Design review of an antibody Fv against a bacterial acetyltransferase

The target was a bacterial acetyltransferase: MSEPTITDVPEQHRYEISVDGVRAGLAAYHDSGDQRDFHHTEIDKAFGGQGLASKLIAYALADTKAAGKQIVPSCSFVEAYVAKHPEYAAQ

The starting Fv, numbered sequentially along each chain: VH: EVQLVESGGGLVKPGGSLKLSCAASGFTFSDYRMSWVRQSPEKRLEWVATIKQVVVYIYYPDSVKGRFTISRDNAKNTLYLQMSSLRSDDTAIYYCTREGNFEDPRAYWGQGTILTVSS VL: DIVVTQSPKFMSTSAGDRVSITCKARQDIYPDLNWYQQKPGQSPKLLIYRASNRNTGVPDRFTGSGSGTDFTLTISSVQSEDVADYFCQQSYRTQLTFGAGTKLELK

Modelled complex:
Amino acid sequence: MSEPTITDVPEQHRYEISVDGVRAGLAAYHDSGDQRDFHHTEIDKAFGGQGLASKLIAYALADTKAAGKQIVPSCSFVEAYVAKHPEYAAQ
Amino acid sequence: EVQLVESGGGLVKPGGSLKLSCAASGFTFSDYRMSWVRQSPEKRLEWVATIKQVVVYIYYPDSVKGRFTISRDNAKNTLYLQMSSLRSDDTAIYYCTREGNFEDPRAYWGQGTILTVSS
Amino acid sequence: DIVVTQSPKFMSTSAGDRVSITCKARQDIYPDLNWYQQKPGQSPKLLIYRASNRNTGVPDRFTGSGSGTDFTLTISSVQSEDVADYFCQQSYRTQLTFGAGTKLELK
Repeated sequence: MSEPTITDVPEQHRYEISVDGVRAGLAAYHDSGDQRDFHHTEIDKAFGGQGLASKLIAYALADTKAAGKQIVPSCSFVEAYVAKHPEYAAQ
Repeated sequence: EVQLVESGGGLVKPGGSLKLSCAASGFTFSDYRMSWVRQSPEKRLEWVATIKQVVVYIYYPDSVKGRFTISRDNAKNTLYLQMSSLRSDDTAIYYCTREGNFEDPRAYWGQGTILTVSS
Repeated sequence: DIVVTQSPKFMSTSAGDRVSITCKARQDIYPDLNWYQQKPGQSPKLLIYRASNRNTGVPDRFTGSGSGTDFTLTISSVQSEDVADYFCQQSYRTQLTFGAGTKLELK
């Protein structure tokens, strides 16, 4: 199994995760001021059960924090992730 | 089984204050965002407050902002709604709700507690 | 706020009929829509979550469908115990919004 590739796709307002060149999922965001609102996370059923959502969100939140933006955890997956990783909670 | 039991409703004069409580059981309370939803005498449902697992994330509609305060005590499995500056149009049944998440997408509602604001 | 518009407001039908209630969101809410049934004197009860999943104990005559902006609750053969108010509710945004409701009656 190949390592997934995660990229920011700002033109589409989302991060994408791909396995072997096939998009396996996405984390959609909306930027407003210094905030990045993660409002939708999805993993294609064909790729479920492989921990891809956690890898995607880990990358996306680290990238967002490095850009100096505050994370708004609108979707329930990101919300739960932030609860377990309080360094990403809003200041 | 998931249970939500509201209490603290009653009759209050305009301008008064009241605190509602919701006792939660049957799930890991700290893992869920919690909300209050009210139903007017005309049967309209209106969201009035949400508090997430990380308590810095609290949300209100404009209709109650500045007058209502949601809080939670995870050690006691209890959700609260402190209401002040009450008006007659706050008269409603107030429901405690547990919103769904990625692990359990089902929403759960309590039985409700009645607030009447009347002269 | 994401306005959800529910129709019809009232429905009078005969037992055994097929009926449909619609809920339209002003923007894409994915499948994040719930349907509730409320009988007189009771709290709302969850029928359908995430557009199409029946809650525990809900008879299979209740079917939810749709995603994005257009959602439908269908009762394939209305029973007398289905006389109630029905509400849709989007849960996509933290700022929850509800349809205005549909009152279902039998002739």

All structures, and all verdicts on whether an edit helped, hurt or preserved binding, were computed rather than measured.

Trial 1. VH Y57L replaced a tyrosine that hydrogen-bonded to the backbone of target Ile71 and Ala90 and rested against Pro73 and Ala90, while VL R93N replaced an arginine salt-bridged to target Asp37. With these edits, predicted binding weakened sharply, and the starting design was kept. No reliable pose emerged. Leucine lacks the hydroxyl and asparagine the charge, so either loss could have mattered.

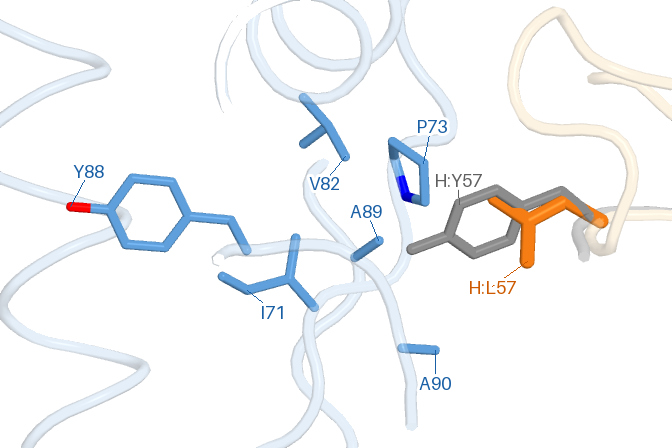
VH Y57L overlaid on the earlier pose, with the old side chain gray, the new one orange and target residues, including Ile71, Pro73 and Ala90, blue. These views use one predicted model apiece and draw its polar contacts as dashes; some don't hold up in repeat predictions, and the text doesn't count them.

Trial 2. VH Y59W and VL Y92W enlarged two tyrosines. The first only grazed target Val72, while the second packed against target His39 and hydrogen-bonded to it. The edits made computed binding much weaker and were dropped. The Fv could not be placed with confidence, perhaps because an indole was too bulky at one site or both.

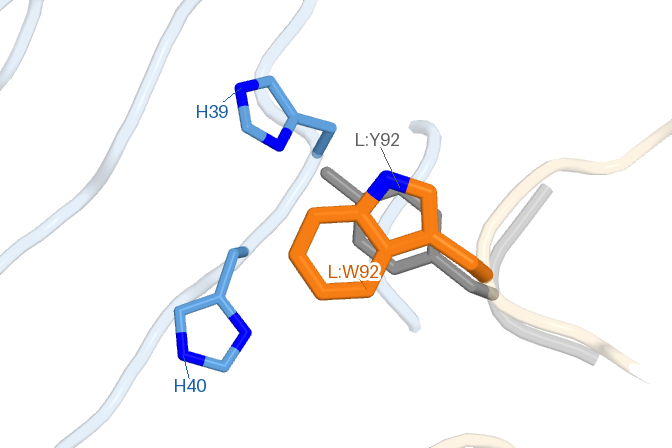
VL Y92W overlaid on the earlier pose, beside target His39 and His40.

Trial 3. VH F102I came with VL Y30F. VH Phe102 lay against target Phe77 and Ala80, its backbone hydrogen-bonded to Ser76, and VL Tyr30 touched target His40. The pair was expected to lower affinity greatly and was not kept. The pose was uncertain. Losing aromatic packing on target Phe77 was a plausible cause, though the missing VL hydroxyl could have contributed.

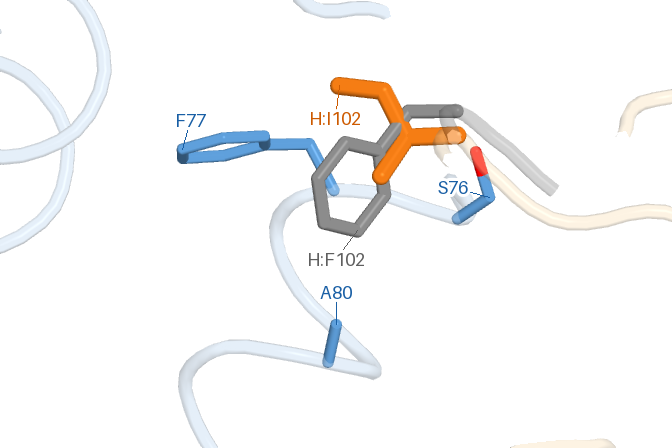
VH F102I with target Ser76, Phe77 and Ala80.

Trial 4. VH V54W replaced a valine nestled against target Val82 and Ala83, and VL R93Q replaced the arginine paired with target Asp37. After these edits, the Fv was predicted to bind far more loosely, and both were discarded. No dependable complex was found. Tryptophan may have crowded the target helix, and neutral glutamine could not supply a salt bridge.

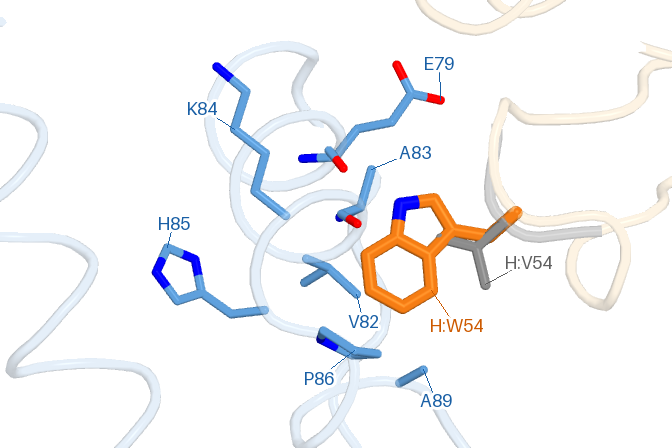
VH V54W overlaid on the earlier pose, near target Glu79, Val82 and Ala83.

Trial 5. VH V54W and VH F102M changed the valine on target Val82 and Ala83 and the phenylalanine on target Phe77 and Ala80. For this variant, the modelled strength of binding shrank greatly, so the starting design stood. Without a trustworthy pose, crowding by tryptophan and the exchange of a flat ring for a flexible chain both remained possible causes.

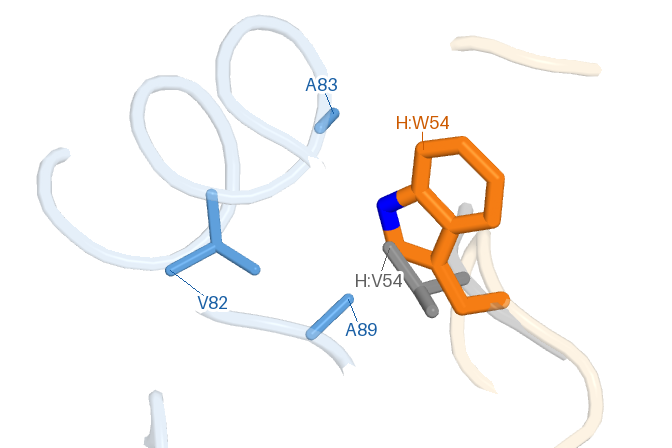
VH V54W with target Val82, Ala83 and Ala89.

Trial 6. VH K52L replaced a lysine that hydrogen-bonded to the backbone of target Pro73 and formed a salt bridge with Glu79. VH E103D shortened a residue with no lasting target contact. With these edits, predicted binding improved, and the variant became the best design so far. VH Leu52 packed against target Pro73 and Glu79, while VH Asp103 still made no stable contact. VH Arg33 picked up a hydrogen bond to the target Pro73 backbone, and VH Gln53 gained a backbone hydrogen bond to target Glu79 and contact with Ala83. These gains may have outweighed the lost salt bridge, although neither edit was tested alone.

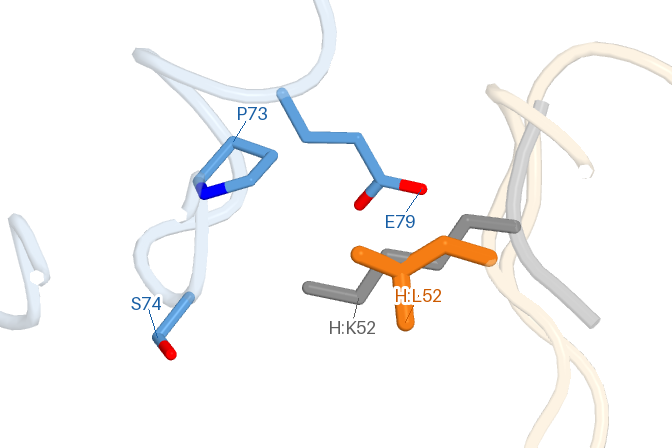
VH K52L with target Pro73, Ser74 and Glu79.

Trial 7. VH V56L lengthened a residue that brushed target Ala90. VL Y92L replaced a tyrosine that touched target His39 and His40 and hydrogen-bonded to His39. The edits made computed binding little different and were not carried forward. VH Leu56 skimmed target Ala89 and Ala90, and VL Leu92 kept only the packing on target His39, suggesting that the hydrogen bond was dispensable.

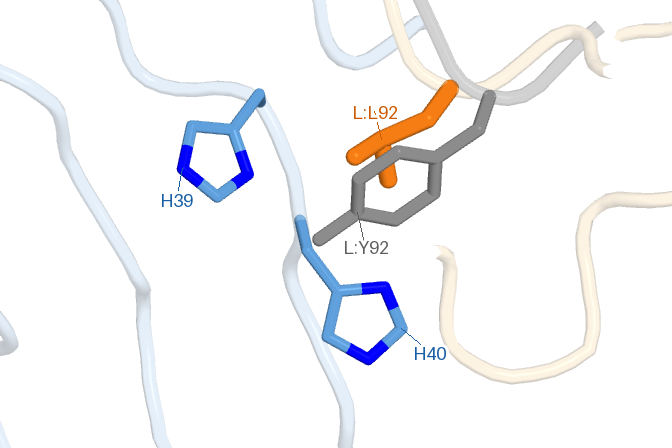
VL Y92L with target His39 and His40.

Trial 8. VH R33N replaced an arginine that formed a salt bridge with target Glu79 and hydrogen-bonded to the backbone of Pro73 and Ser74. VH Y59F altered a marginal contact with target Val72. The pair was expected to lower affinity steeply and was rejected. No convincing pose resulted. Asparagine, short and neutral, probably could not span the target's acid and loop as arginine had.

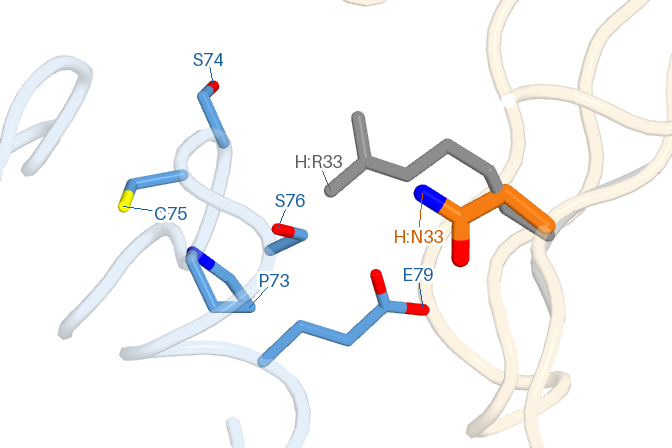
VH R33N overlaid on the earlier pose, near target Pro73, Ser74 and Glu79.

Trial 9. VL L33R changed a residue without steady target contact, and VL R93K changed an arginine that, in the best design so far, lay against target His39. After these edits, the Fv was predicted to bind much more tightly, and both were carried forward. VL Lys93 hydrogen-bonded to target His30 and packed against His30, Asp37 and His39. VL Tyr30 gained contact with target Ala28, while VL Tyr92 lost its hydrogen bond to target His39. Lysine may have fitted this patch better while keeping a positive charge near the aspartate. VL Arg33 made no lasting target contact but could have helped indirectly.

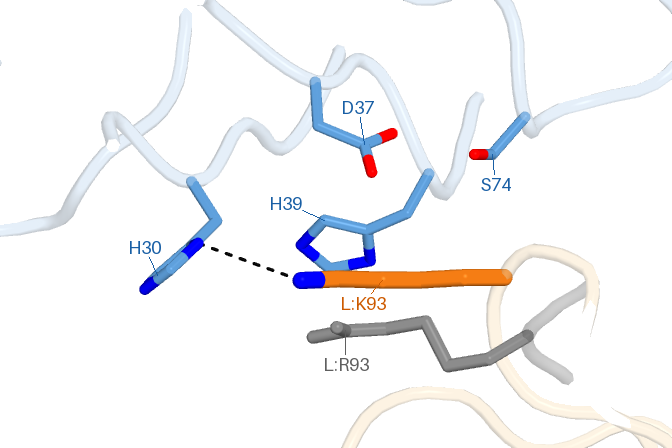
VL R93K with target His30, Asp37 and His39.

Trial 10. VH L52I changed the leucine on target Pro73 and Glu79, and VH Y57F took the hydroxyl from the tyrosine bonded to the backbone of target Ile71 and Ala90. For this variant, the predicted strength of binding shrank severely, and neither edit was kept. The pose was unresolved. A ring alone may have been insufficient at VH 57, or isoleucine's branching near the backbone may have fitted poorly.

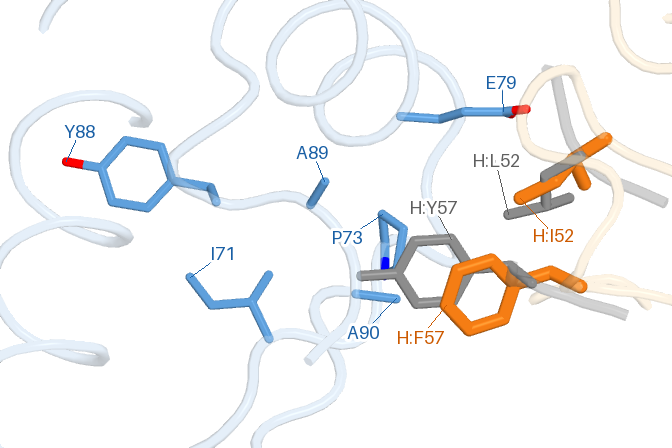
VH Y57F and VH L52I with target Ile71, Pro73, Glu79 and Ala90.

Trial 11. VH L52K restored lysine where leucine touched target Pro73 and Glu79. VH Q53A trimmed a glutamine that lay against target Glu79 and Ala83, its backbone bonded to Glu79. With these edits, modelled binding weakened greatly, and both were dropped. No reliable placement was found. Lysine had supported a pose in the starting design, so the lost glutamine packing may have added to the cost of giving up leucine.

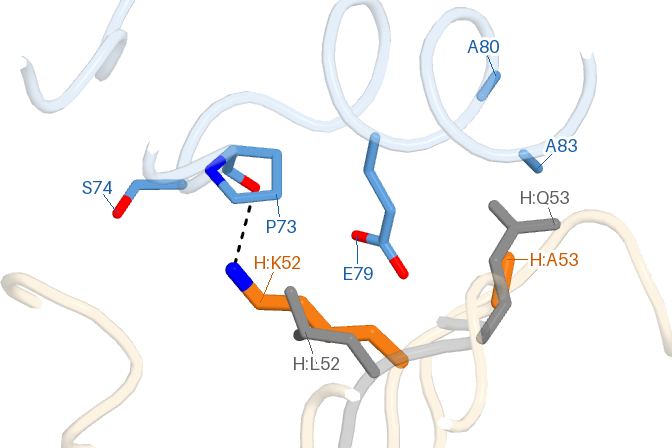
VH L52K and VH Q53A with target Pro73, Glu79 and Ala83.

Trial 12. VH L52T and VL Y92S put small polar residues in place of the leucine on target Pro73 and Glu79 and the tyrosine on target His39. The edits made predicted binding far weaker and were set aside. The complex was poorly defined, and both side chains may have been too short to preserve the packing.

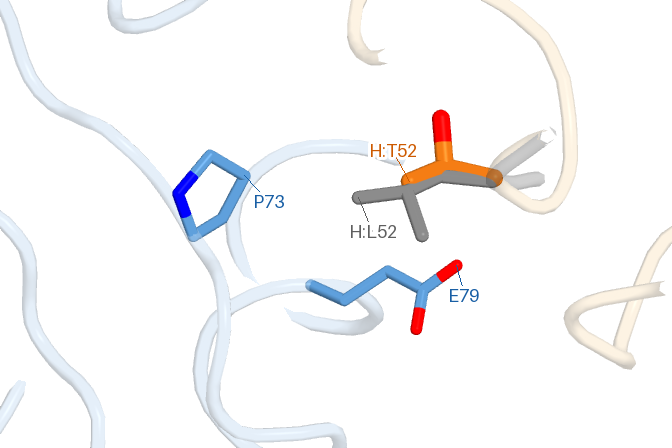
VH L52T overlaid on the earlier pose, beside target Pro73 and Glu79.

Trial 13. VH R33L replaced the arginine holding target Glu79 and the Ser74 backbone, and VL K93E reversed the charge of the lysine against target His30, Asp37 and His39. The pair was expected to lower affinity drastically and was not adopted. No credible pose formed. Charge offered a likely explanation, since target Glu79 would lose its partner and Asp37 would face another acid.

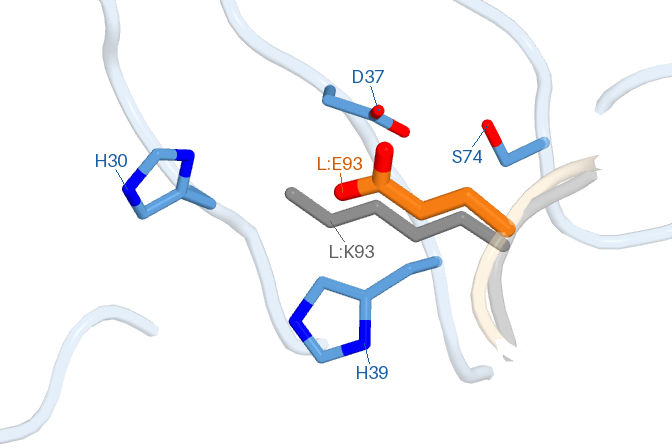
VL K93E overlaid on the earlier pose, near target His30, Asp37 and His39.

Trial 14. VH L52P replaced the leucine on target Pro73 and Glu79, and VH F102W enlarged the ring on target Ser76, Phe77 and Ala80. After these edits, the Fv was predicted to bind much more loosely, leaving the best design so far unchanged. Its position on the target was uncertain. Proline may have distorted CDR-H2, or tryptophan may have overfilled the space beside the target helix.

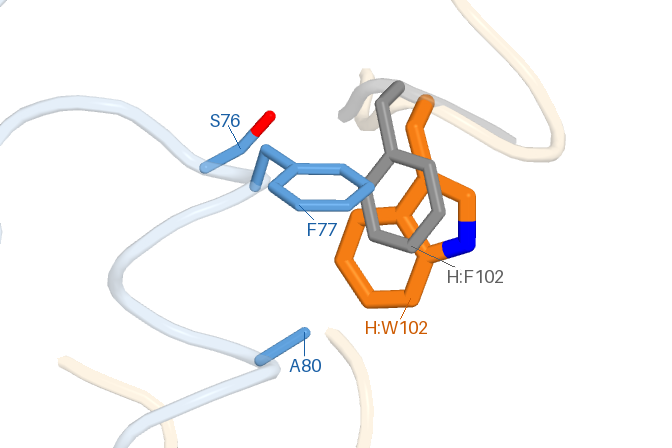
VH F102W overlaid on the earlier pose, beside target Ser76, Phe77 and Ala80.

Trial 15. VH Q53L replaced the glutamine on target Glu79 and Ala83, and VH Y57M replaced the tyrosine engaging target Ile71, Pro73 and Ala90. For this variant, the computed strength of binding shrank sharply, and the edits were discarded. No pose could be trusted. Methionine could not reproduce the tyrosine's hydrogen bonds, and leucine may have been a poor neighbour for the target's glutamate.

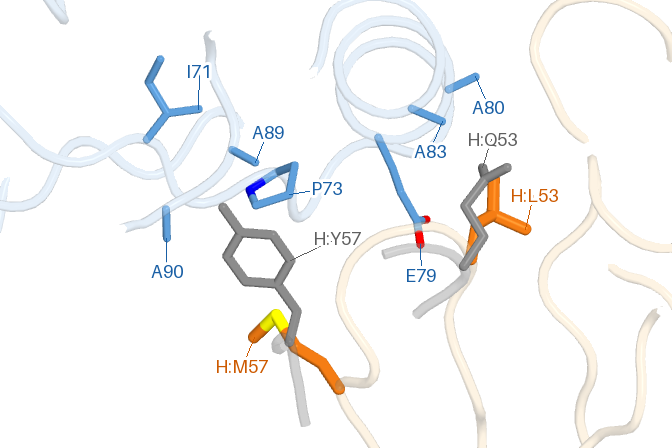
VH Q53L and VH Y57M with target Ile71, Pro73, Glu79, Ala83 and Ala90.

Trial 16. VH N101Q lengthened a residue that grazed target Ser76, and VH F102L replaced the ring on target Ser76, Phe77 and Ala80. With these edits, predicted binding weakened greatly, and neither was retained. VH Gln101 packed against target Ser76. VH Leu102 kept the backbone hydrogen bond to target Ser76 and contact with Phe77, but no longer packed on Ser76 or Ala80. These modest shifts did not fully explain so large a drop, though the ring itself may have mattered.

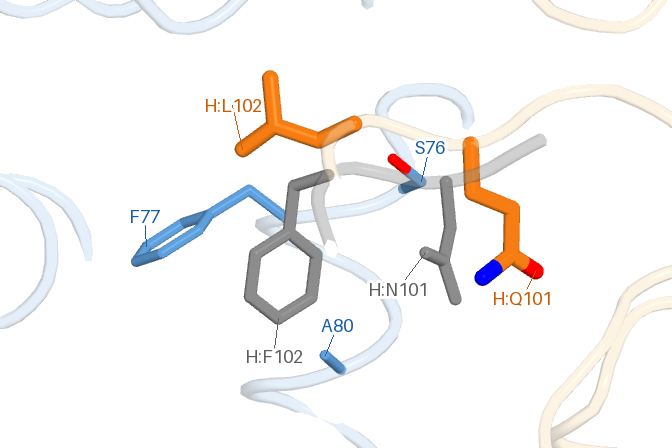
VH F102L and VH N101Q with target Ser76, Phe77 and Ala80.

Trial 17. VH L52Y and VH Q53R replaced the leucine on target Pro73 and Glu79 and the glutamine on target Glu79 and Ala83. The edits made predicted binding stronger and were both kept. VH Tyr52 covered target Pro73, Ser74 and Glu79, while VH Arg53 retained the packing and backbone hydrogen bond to target Glu79, without a salt bridge or the Ala83 contact. VH Val54 gained packing and a backbone hydrogen bond to target Glu79. VH Arg33 gained packing on target Ser74 as VL Thr94 lost it, and VH Phe102 stopped packing on target Ser76. Together the edits may have seated CDR-H2 more closely around the glutamate.

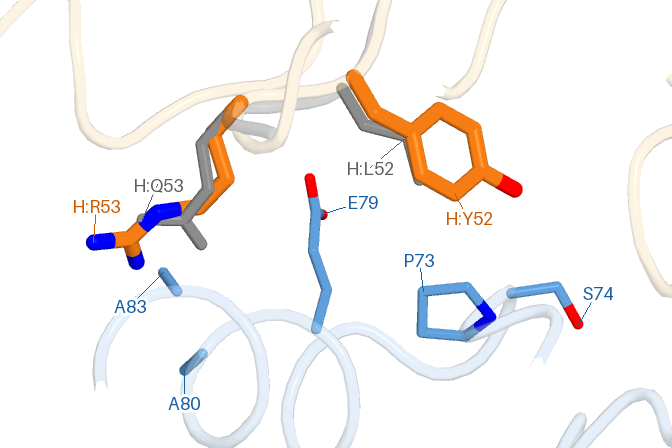
VH Q53R and VH L52Y with target Pro73, Ser74, Glu79 and Ala83.

The best design overall came from trial 17 and carried VH K52Y, Q53R and E103D with VL L33R and R93K. It was predicted to bind far better than the starting Fv, with a confidently modelled interface.

Final design: VH: EVQLVESGGGLVKPGGSLKLSCAASGFTFSDYRMSWVRQSPEKRLEWVATIYRVVVYIYYPDSVKGRFTISRDNAKNTLYLQMSSLRSDDTAIYYCTREGNFDDPRAYWGQGTILTVSS VL: DIVVTQSPKFMSTSAGDRVSITCKARQDIYPDRNWYQQKPGQSPKLLIYRASNRNTGVPDRFTGSGSGTDFTLTISSVQSEDVADYFCQQSYKTQLTFGAGTKLELK

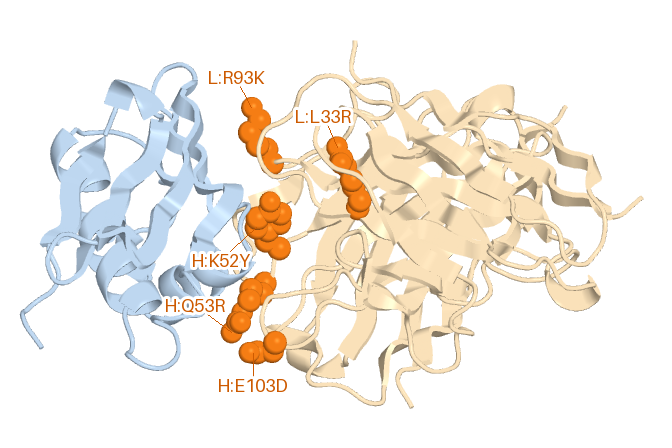
The whole final complex, with the target pale blue, the binder pale orange and side chains that differ from the start as orange spheres.

The predictions favored a binder that surrounded target Glu79 and the loop at Pro73 and Ser74. That meant arginine at VH 33 for the salt bridge and bonds to the target backbone, and tyrosine and arginine at VH 52 and 53, with leucine and glutamine next best. Nearby, they favored a small valine at VH 54 against target Val82 and Ala83, tyrosine at VH 57 to reach the backbone of target Ile71 and Ala90, and phenylalanine at VH 102 against target Phe77. On the target's strands, they favored lysine at VL 93 beside His30, Asp37 and His39. Tyrosine at VL 30 covered target Ala28 and His40, and either tyrosine or leucine at VL 92 could pack against target His39.

The predictions argued against removing the positive charge at VH 33 or VL 93, replacing VH Tyr57 or Phe102, and placing tryptophan at VH 54 or VL 92. Variants with isoleucine, threonine or proline at VH 52, alanine or leucine at VH 53, or serine at VL 92 also fared badly. Every trial paired two edits, so these preferences remained inferences, firmest where different substitutions at one position gave the same result.